User: The target is a PA domain-containing protein from Episquamata, possibly a single domain of it, and the binder is a 92-residue minibinder.

Target sequence: MFLVLQVQAGRAFIRAVHSHDSPSLDFRALPALFGPLLPTEGLTGSLVEASPANACLPIEGPPNASSAFIVLIRRYNCSFTTKVLHAQQAGFHAAIIYNVDSQTLVSMVREPDTVHHIRIPAVFTTDVASRILKRLHGKGRQTTDPWGSGGGRENG

Starting design: QLLASYSMRDIVDQIKKFAKYLISLYKDKKKKKDKKDKKDDKDEEKKIRKFLKFLKDLIKDLLKDFPKYLSNDEIKELKDVLKEIKDELAKQ

The predicted pose of the binder on its target:
């Protein structure tokens, strides 16, 4: 299974592709308002769940450097730009940030007073989409974000 | 910041399409079992059966964990698809 991040007719979506001859599953997404645009042909890669899940600290890199990986990141606890910066620094080709306990999509904007050169595309998706993507990836029970104690939330 | 709430309609419709596709393919591979079968056909049948079990478990999870996002029609449609998958898997 692989993912394609794509924009068609001004709409971004995440396409989960099982095989050439099967239906795909498409999930609506919003691209970040910072960083590069998605390529016109879309961006293809294998899914990796961030560790730690919220990417508010540096995350583990992809399994190899020879193919493209897209990292799935949990919302909250730090800014969106911090999460995407950590994905970039770890060597991922794109980031998907998902909402928690909500089907609302958020437009990700750069934090004021920050100067970060984000060079990878990022998209935002829903809680349900993230659950389906995780199951399609075949990862069973993953330890959730170790920062998931019920403290205050930042927007990112 | 732009906030938008998205309905589950598109996801439910895609799951239904995927389930119907897999059930049709599974029935075709079971029918070819009566011919001199090839090893690749048996391997494909096992893969299709695994994906049907995956869809069964996914639909159960959606109905359990996310009913608040599903309309009554969407719940009924998912339950109908779940029953169809279970019935097909039981025809061993």
């Amino acid at each position: 299974m692989f993912l394609v991040l794509q924009v068609q007719a001004g709409r971004a979506f995440i396409r989960a592709v099982h095989s050439h001859d099967s239906p795909s599953l498409d999930f609506r997404a919003l691209p970040a308002l910072f960083g590069p645009l998605l390529p016109t042909e879309g961006l293809t890669g294998s899914l990796v769940e961030a560790s730690p899940a919220n990417a508010c600290l540096p995350i583990e890199g992809p399994p190899n450097a020879s193919s493209a990986f897209i990292v799935l990141i949990r919302r909250y606890n730090c800014s969106f730009t911090t999460k995407v910066l950590h994905a970039q620094q770890a060597g991922f080709h794109a980031a998907i940030i998902y909402n928690v306990d909500s089907q609302t999509l958020v437009s990700m904007v750069r934090e004021p007073d920050t100067v970060h050169h984000i060079r990878i595309p990022a998209v935002f998706t829903t809680d349900v989409a993230s659950r389906i993507l995780k199951r399609l990836h075949g990862k069973g029970r993953q330890t959730t974000d170790p920062w998931g104690s019920g403290g205050g939330r930042e927007n990112g | 910041q732009l906030l938008a709430s998205y309905s589950m309609r598109d996801i439910v419709d895609q799951i239904k399409k995927f389930a119907k596709y897999l059930i049709s393919l599974y029935k075709d591979k079971k029918k070819k079992k009566d011919k001199k079968d090839k090893k690749d056909d048996k391997d494909e049948e096992k893969k299709i059966r695994k994906f049907l079990k995956f869809l069964k478990d996914l639909i159960k999870d959606l109905l359990k964990d996310f009913p608040k996002y599903l309309s009554n029609d969407e719940i009924k449609e998912l339950k109908d698809v779940l029953k169809e998958i279970k019935d097909e898997l039981a025809k061993q």

How does this design sit on the target?

Model: All the structures and outcomes discussed here are computed predictions, with no experiment behind them. The binder engages mainly through two helices. On helix 1, I11, Q14, F18 and Y21 follow the target's D21 to F27 stretch. On helix 2, F54, L58, L62 and F66 lie along the target helix spanning D127 to L136. Binder D61 and K68 form salt bridges with target R135 and D101, respectively. This design is our initial baseline.

User: The first step is A4H. What does it do?

Model: Binder A4, in helix 1, shares a backbone hydrogen bond with target L105. With histidine, predicted affinity is essentially unchanged. H4 keeps that bond and adds contact with target L30, apparently too little to matter. The baseline keeps alanine.

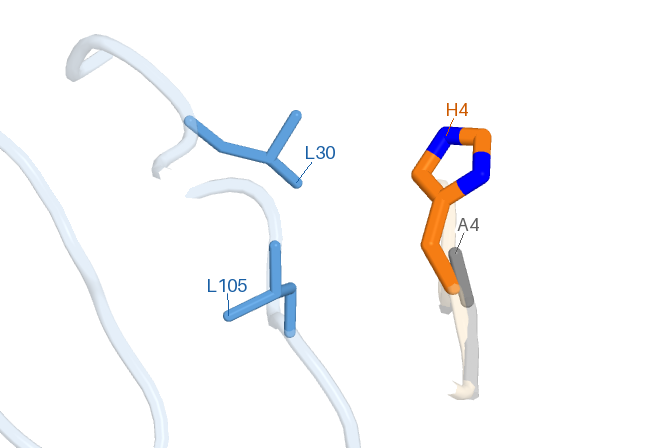
A4H near target L30 and L105, with the old side chain in gray, the new one in orange and target residues in blue. Only one of the repeated predictions is pictured each time, with dashes for its possible hydrogen bonds; the description keeps to bonds found in a majority of the models.

User: What about D57E, in helix 2?

Model: Binder D57 only grazes target R135. The mutant ranks about level with the baseline, so D57 stays. Glutamate offers the same charge on a longer arm, but its contact with the arginine is just as marginal.

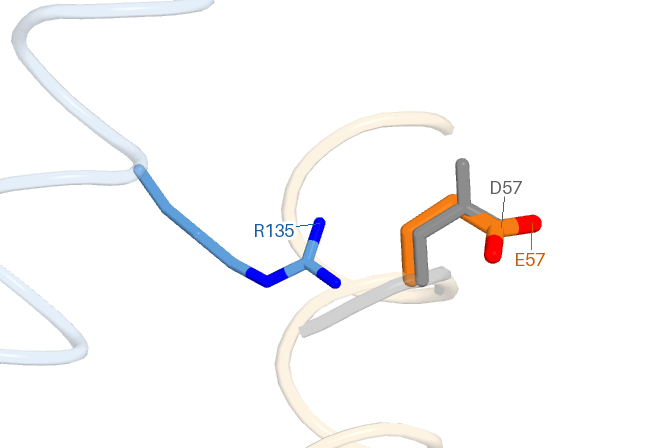
D57E beside target R135.

User: How does M8Y fare?

Model: Binder M8, in helix 1, rests against target V128. Predicted affinity falls, and methionine is retained. The mutant has no reliably predicted placement, so its contacts cannot explain the result. One possibility is that a rigid ring fits poorly where flexible methionine can adapt.

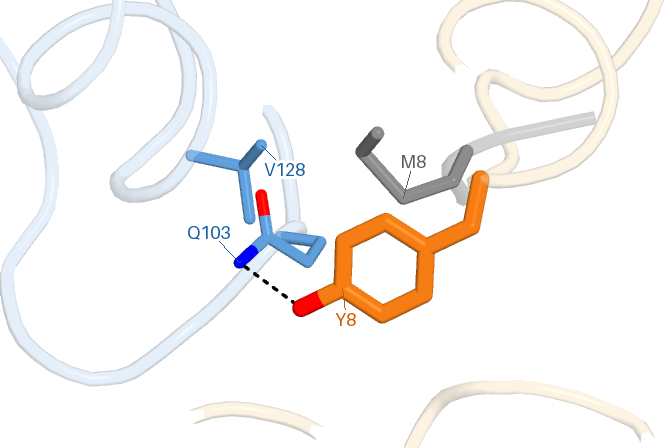
M8Y with target Q103 and V128.

User: And L58I?

Model: Binder L58, in helix 2, lies against target I132. The modelled interface improves, and L58I enters the baseline. I58 meets both I132 and R135 of the target. Isoleucine is equally hydrophobic but branches closer to the backbone, a shape that may fit this face of the target helix more snugly.

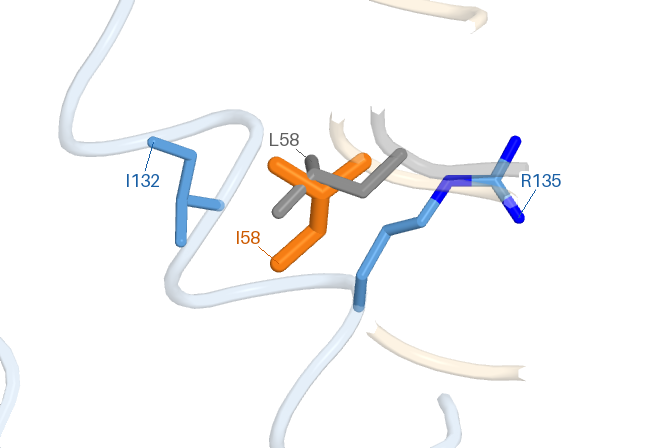
L58I with target I132 and R135.

User: What happens with F51L?

Model: Binder F51, earlier in helix 2, touches H18 in a target loop. The mutation is predicted to boost binding and is carried forward. L51 still touches H18, while binder Y6 gains a backbone hydrogen bond with target Q103. The smaller side chain may let the binder settle more comfortably, though the local contacts do not establish that.

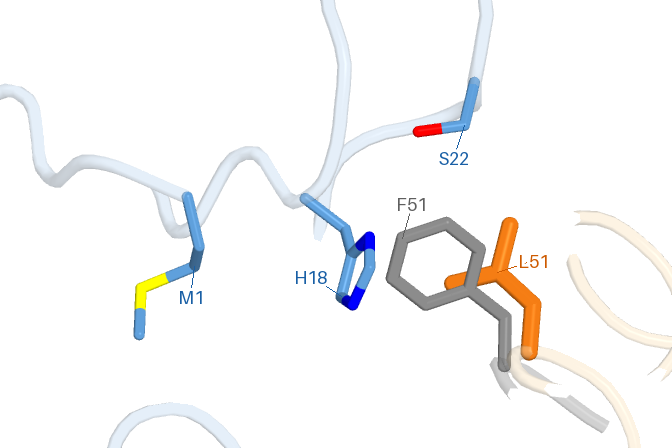
F51L near target M1, H18 and S22.

User: How about S7Y?

Model: Binder S7, in helix 1, has no consistent contact with the target. Predicted affinity rises, so the baseline becomes S7Y/F51L/L58I. Y7 nestles against target R28, T126 and V128, and hydrogen bonds to T125, T126 and the R28 backbone. The binder shifts, with its L2 and L3 letting go of target T104, V106 and S107. A ring that fills space and carries a hydroxyl probably outweighs those losses.

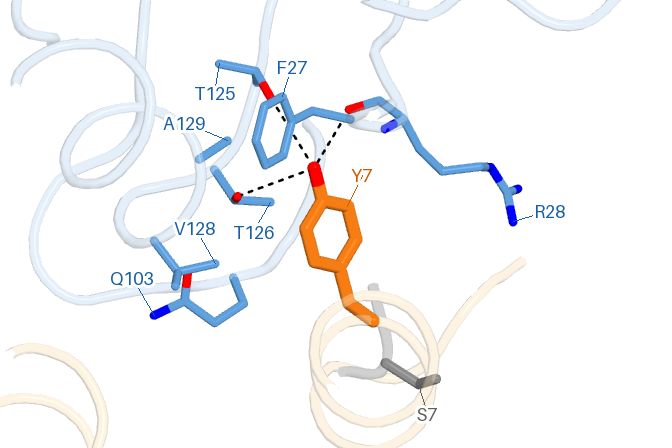
S7Y among target residues including R28, T125, T126 and V128.

User: What does L25K do on the binder?

Model: The binder's L25, in helix 1, makes no lasting target contact. The ranking hardly moves, and leucine stays. Lysine does not engage the target either, so its charge presumably has little influence on the interface.

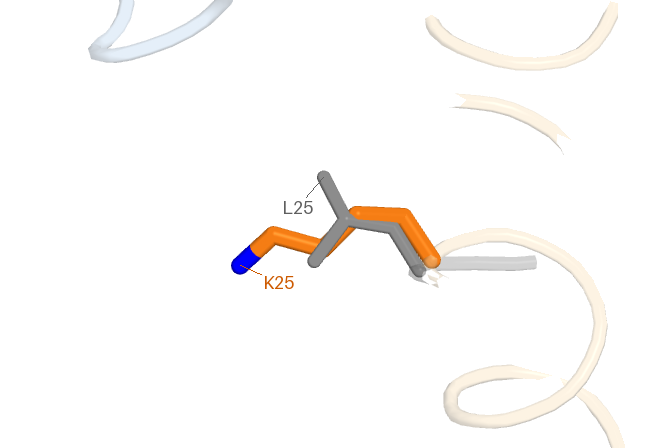
Binder mutation L25K, with no target residue near enough to draw.

User: And F66Y?

Model: Binder F66, in helix 2, sits against target D127, V128 and R131. Predicted affinity holds steady, leaving the baseline as it is. Y66 keeps those contacts and hydrogen bonds to D127. That bond may only repay the cost of taking the polar groups out of water.

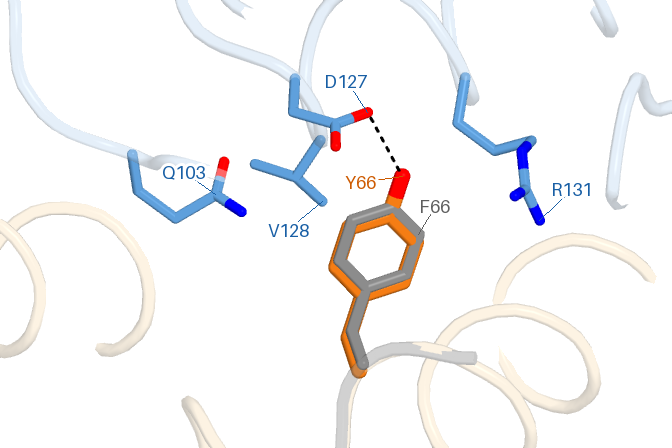
F66Y with target Q103, D127, V128 and R131.

User: What comes of F54H?

Model: Binder F54, in helix 2, leans on target R135 and L136. This step ranks about the same and is not adopted. H54 merely brushes target R135 and G138. Elsewhere, binder I58 reaches target L136 and binder D61 pairs with target R131, while binder Y7 loses hydrogen bonds to target R28 and T125. The gains and losses may cancel.

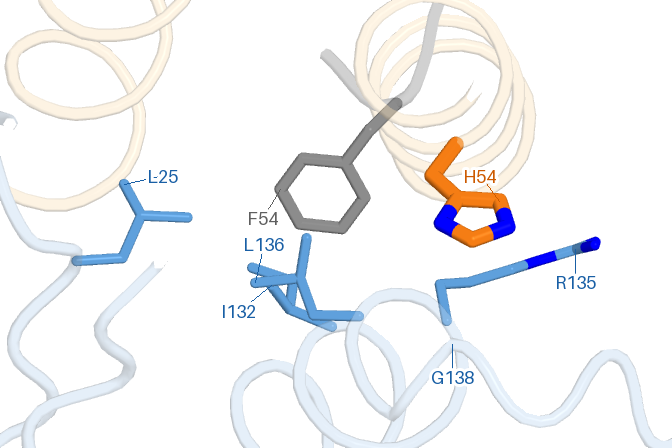
F54H near target I132, R135, L136 and G138.

User: How does Y7R compare?

Model: Binder Y7 engages target R28, T125, T126 and V128. The arginine version ranks lower, so tyrosine remains. R7 finds no stable partner, and the binder shifts, bringing its Y6 against target R28 and T126. Arginine probably cannot reproduce the ring's fit, and its positive charge may be unwelcome beside R28.

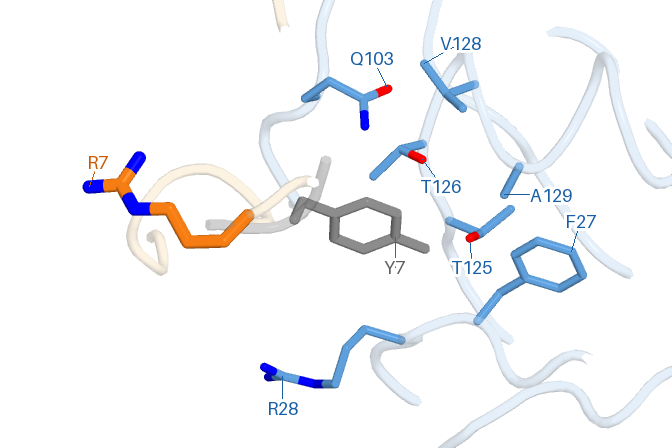
Y7R among target residues including R28, T125, T126 and V128.

User: What about F66I?

Model: The binder's F66 ring spans target D127, V128 and R131. Isoleucine is predicted to diminish binding and is set aside. I66 retains V128 and R131 but misses D127, and binder D65 loses close contact with target R131. Hydrophobicity alone seems insufficient here without the ring's reach and flat shape.

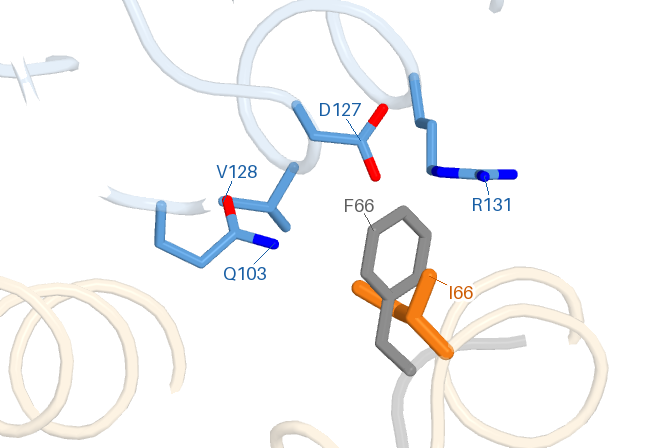
F66I with target Q103, D127, V128 and R131.

User: And A4D?

Model: In the current baseline, binder A4 touches target Q103. The modelled interface is neither better nor worse, and alanine stays. D4 touches the same residue without adding a salt bridge. Together with A4H, this suggests a tolerant position at the edge of the interface.

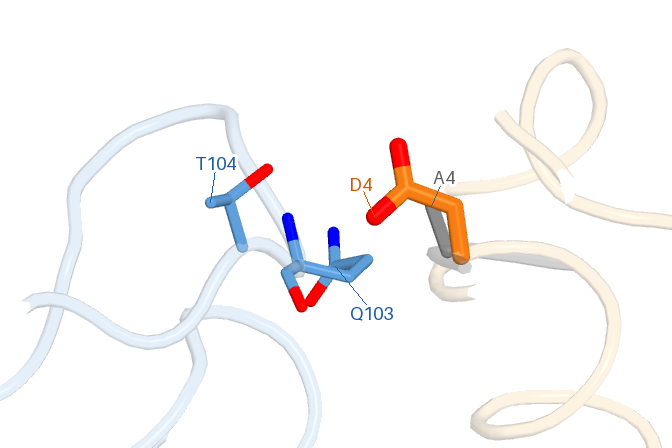
A4D beside target Q103 and T104.

User: What is the effect of F18V?

Model: Binder F18, in helix 1, covers target P23 and L25. There is no clear change in predicted affinity, so F18 is kept. The smaller valine reaches only P23, but binder L22 now meets that proline too, which may compensate.

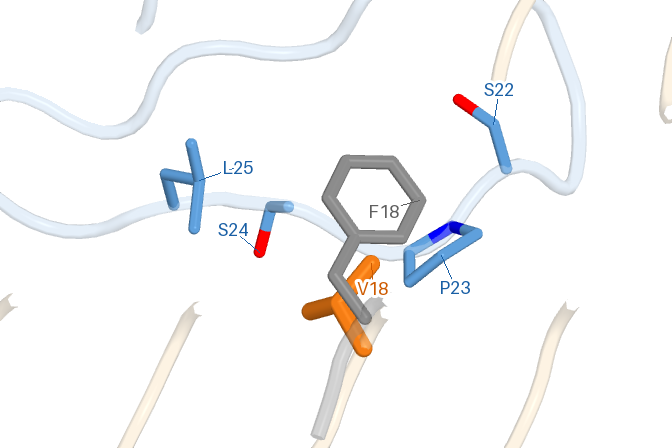
F18V along target S22, P23, S24 and L25.

User: How does F66H turn out?

Model: Binder F66 again starts against target D127, V128 and R131. Predicted affinity falls sharply, and the baseline is unchanged. H66 touches V128 and R131 and hydrogen bonds to the latter, but loses D127. The salt bridge from binder K68 to target D101 also disappears, as does contact between binder Y7 and target V128. A smaller, more polar ring probably covers this patch poorly and unsettles its neighbours.

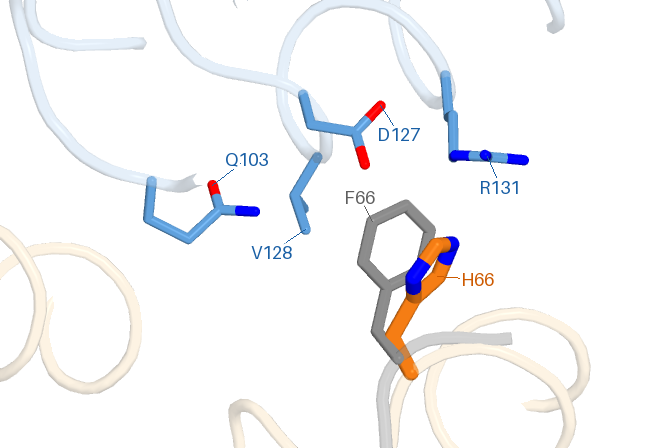
F66H with target Q103, D127, V128 and R131.

User: What about F54Y?

Model: Binder F54 contacts target R135 and L136. The two designs rank about equally, and phenylalanine stays. Y54 only skims R135, while binder I58 picks up L136. As with histidine at position 54, the neighbouring isoleucine may make up for the lost contact.

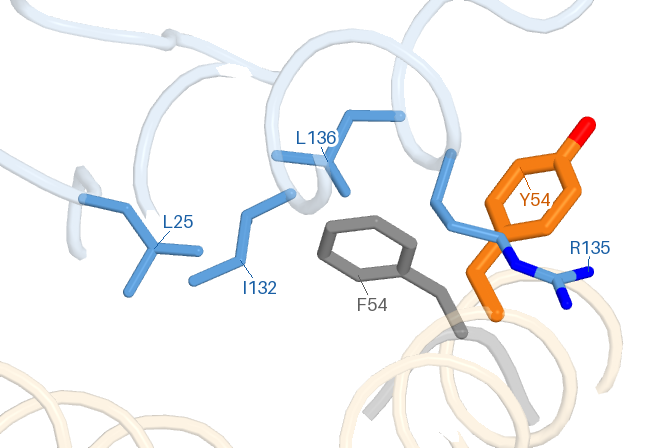
F54Y near target L25, I132, R135 and L136.

User: And L51M?

Model: Binder L51 rests on target H18. Predicted binding stays much the same, so leucine is retained. Methionine makes the same contact, suggesting that either nonaromatic, hydrophobic side chain can serve.

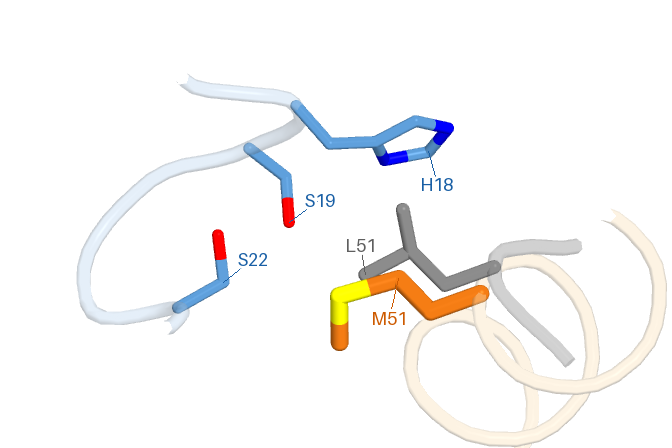
L51M near target H18, S19 and S22.

User: What does F66T do?

Model: Binder F66 lies across target D127, V128 and R131. With threonine the modelled interface deteriorates, and the mutation is dropped. T66 keeps V128 and R131 but not D127, and binder D65 loses its salt bridge to R131. Binder Y69 gains a hydrogen bond to target D127, which apparently cannot replace the ring's broad contact.

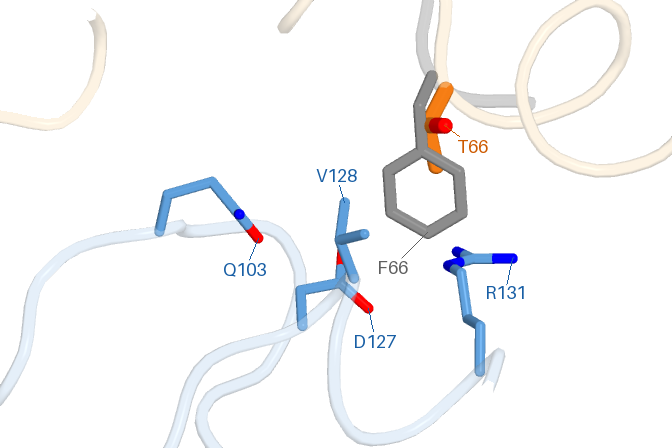
F66T with target Q103, D127, V128 and R131.

User: Which design ranks best overall?

Model: The one carrying S7Y/F51L/L58I. It ranks far higher than the starting design, and its interface is predicted with confidence.

Final design: QLLASYYMRDIVDQIKKFAKYLISLYKDKKKKKDKKDKKDDKDEEKKIRKLLKFLKDIIKDLLKDFPKYLSNDEIKELKDVLKEIKDELAKQ

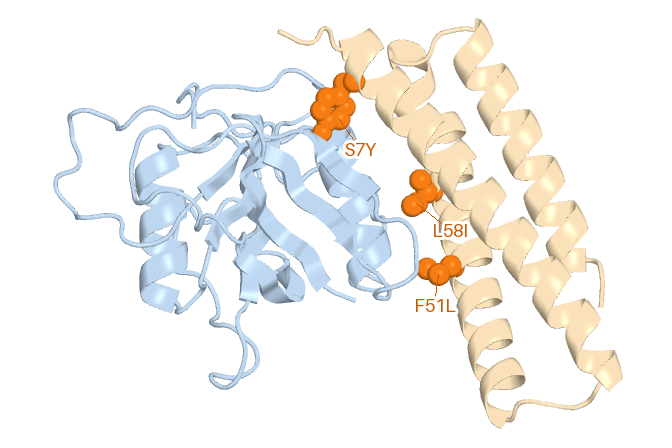
The whole final complex, with the target in pale blue, the binder in pale orange and the S7Y/F51L/L58I side chains as orange spheres.

User: So what does this target want from a binder?

Model: The predictions favor aromatic rings around target V128. At binder position 7, tyrosine combines close packing with hydrogen bonds to target R28, T125 and T126. At position 66, phenylalanine or tyrosine reaches across target D127, V128 and R131. Elsewhere on helix 2, they favor isoleucine at 58 against target I132, and leucine or methionine over phenylalanine at 51 against target H18.

Charged partners surround these contacts in the final model: binder D57 and D61 with target R135, binder D65 with target R131, and binder K68 with target D101. Their individual worth is not isolated by these steps. Binder positions 4, 18, 25, 54 and 57 tolerate the substitutions tried without benefiting from them.

The predictions argue against arginine at binder position 7, tyrosine at 8, and isoleucine, threonine or especially histidine at 66. An added hydrogen bond does not by itself raise predicted affinity, so the fit of the whole side chain appears to be the better guide.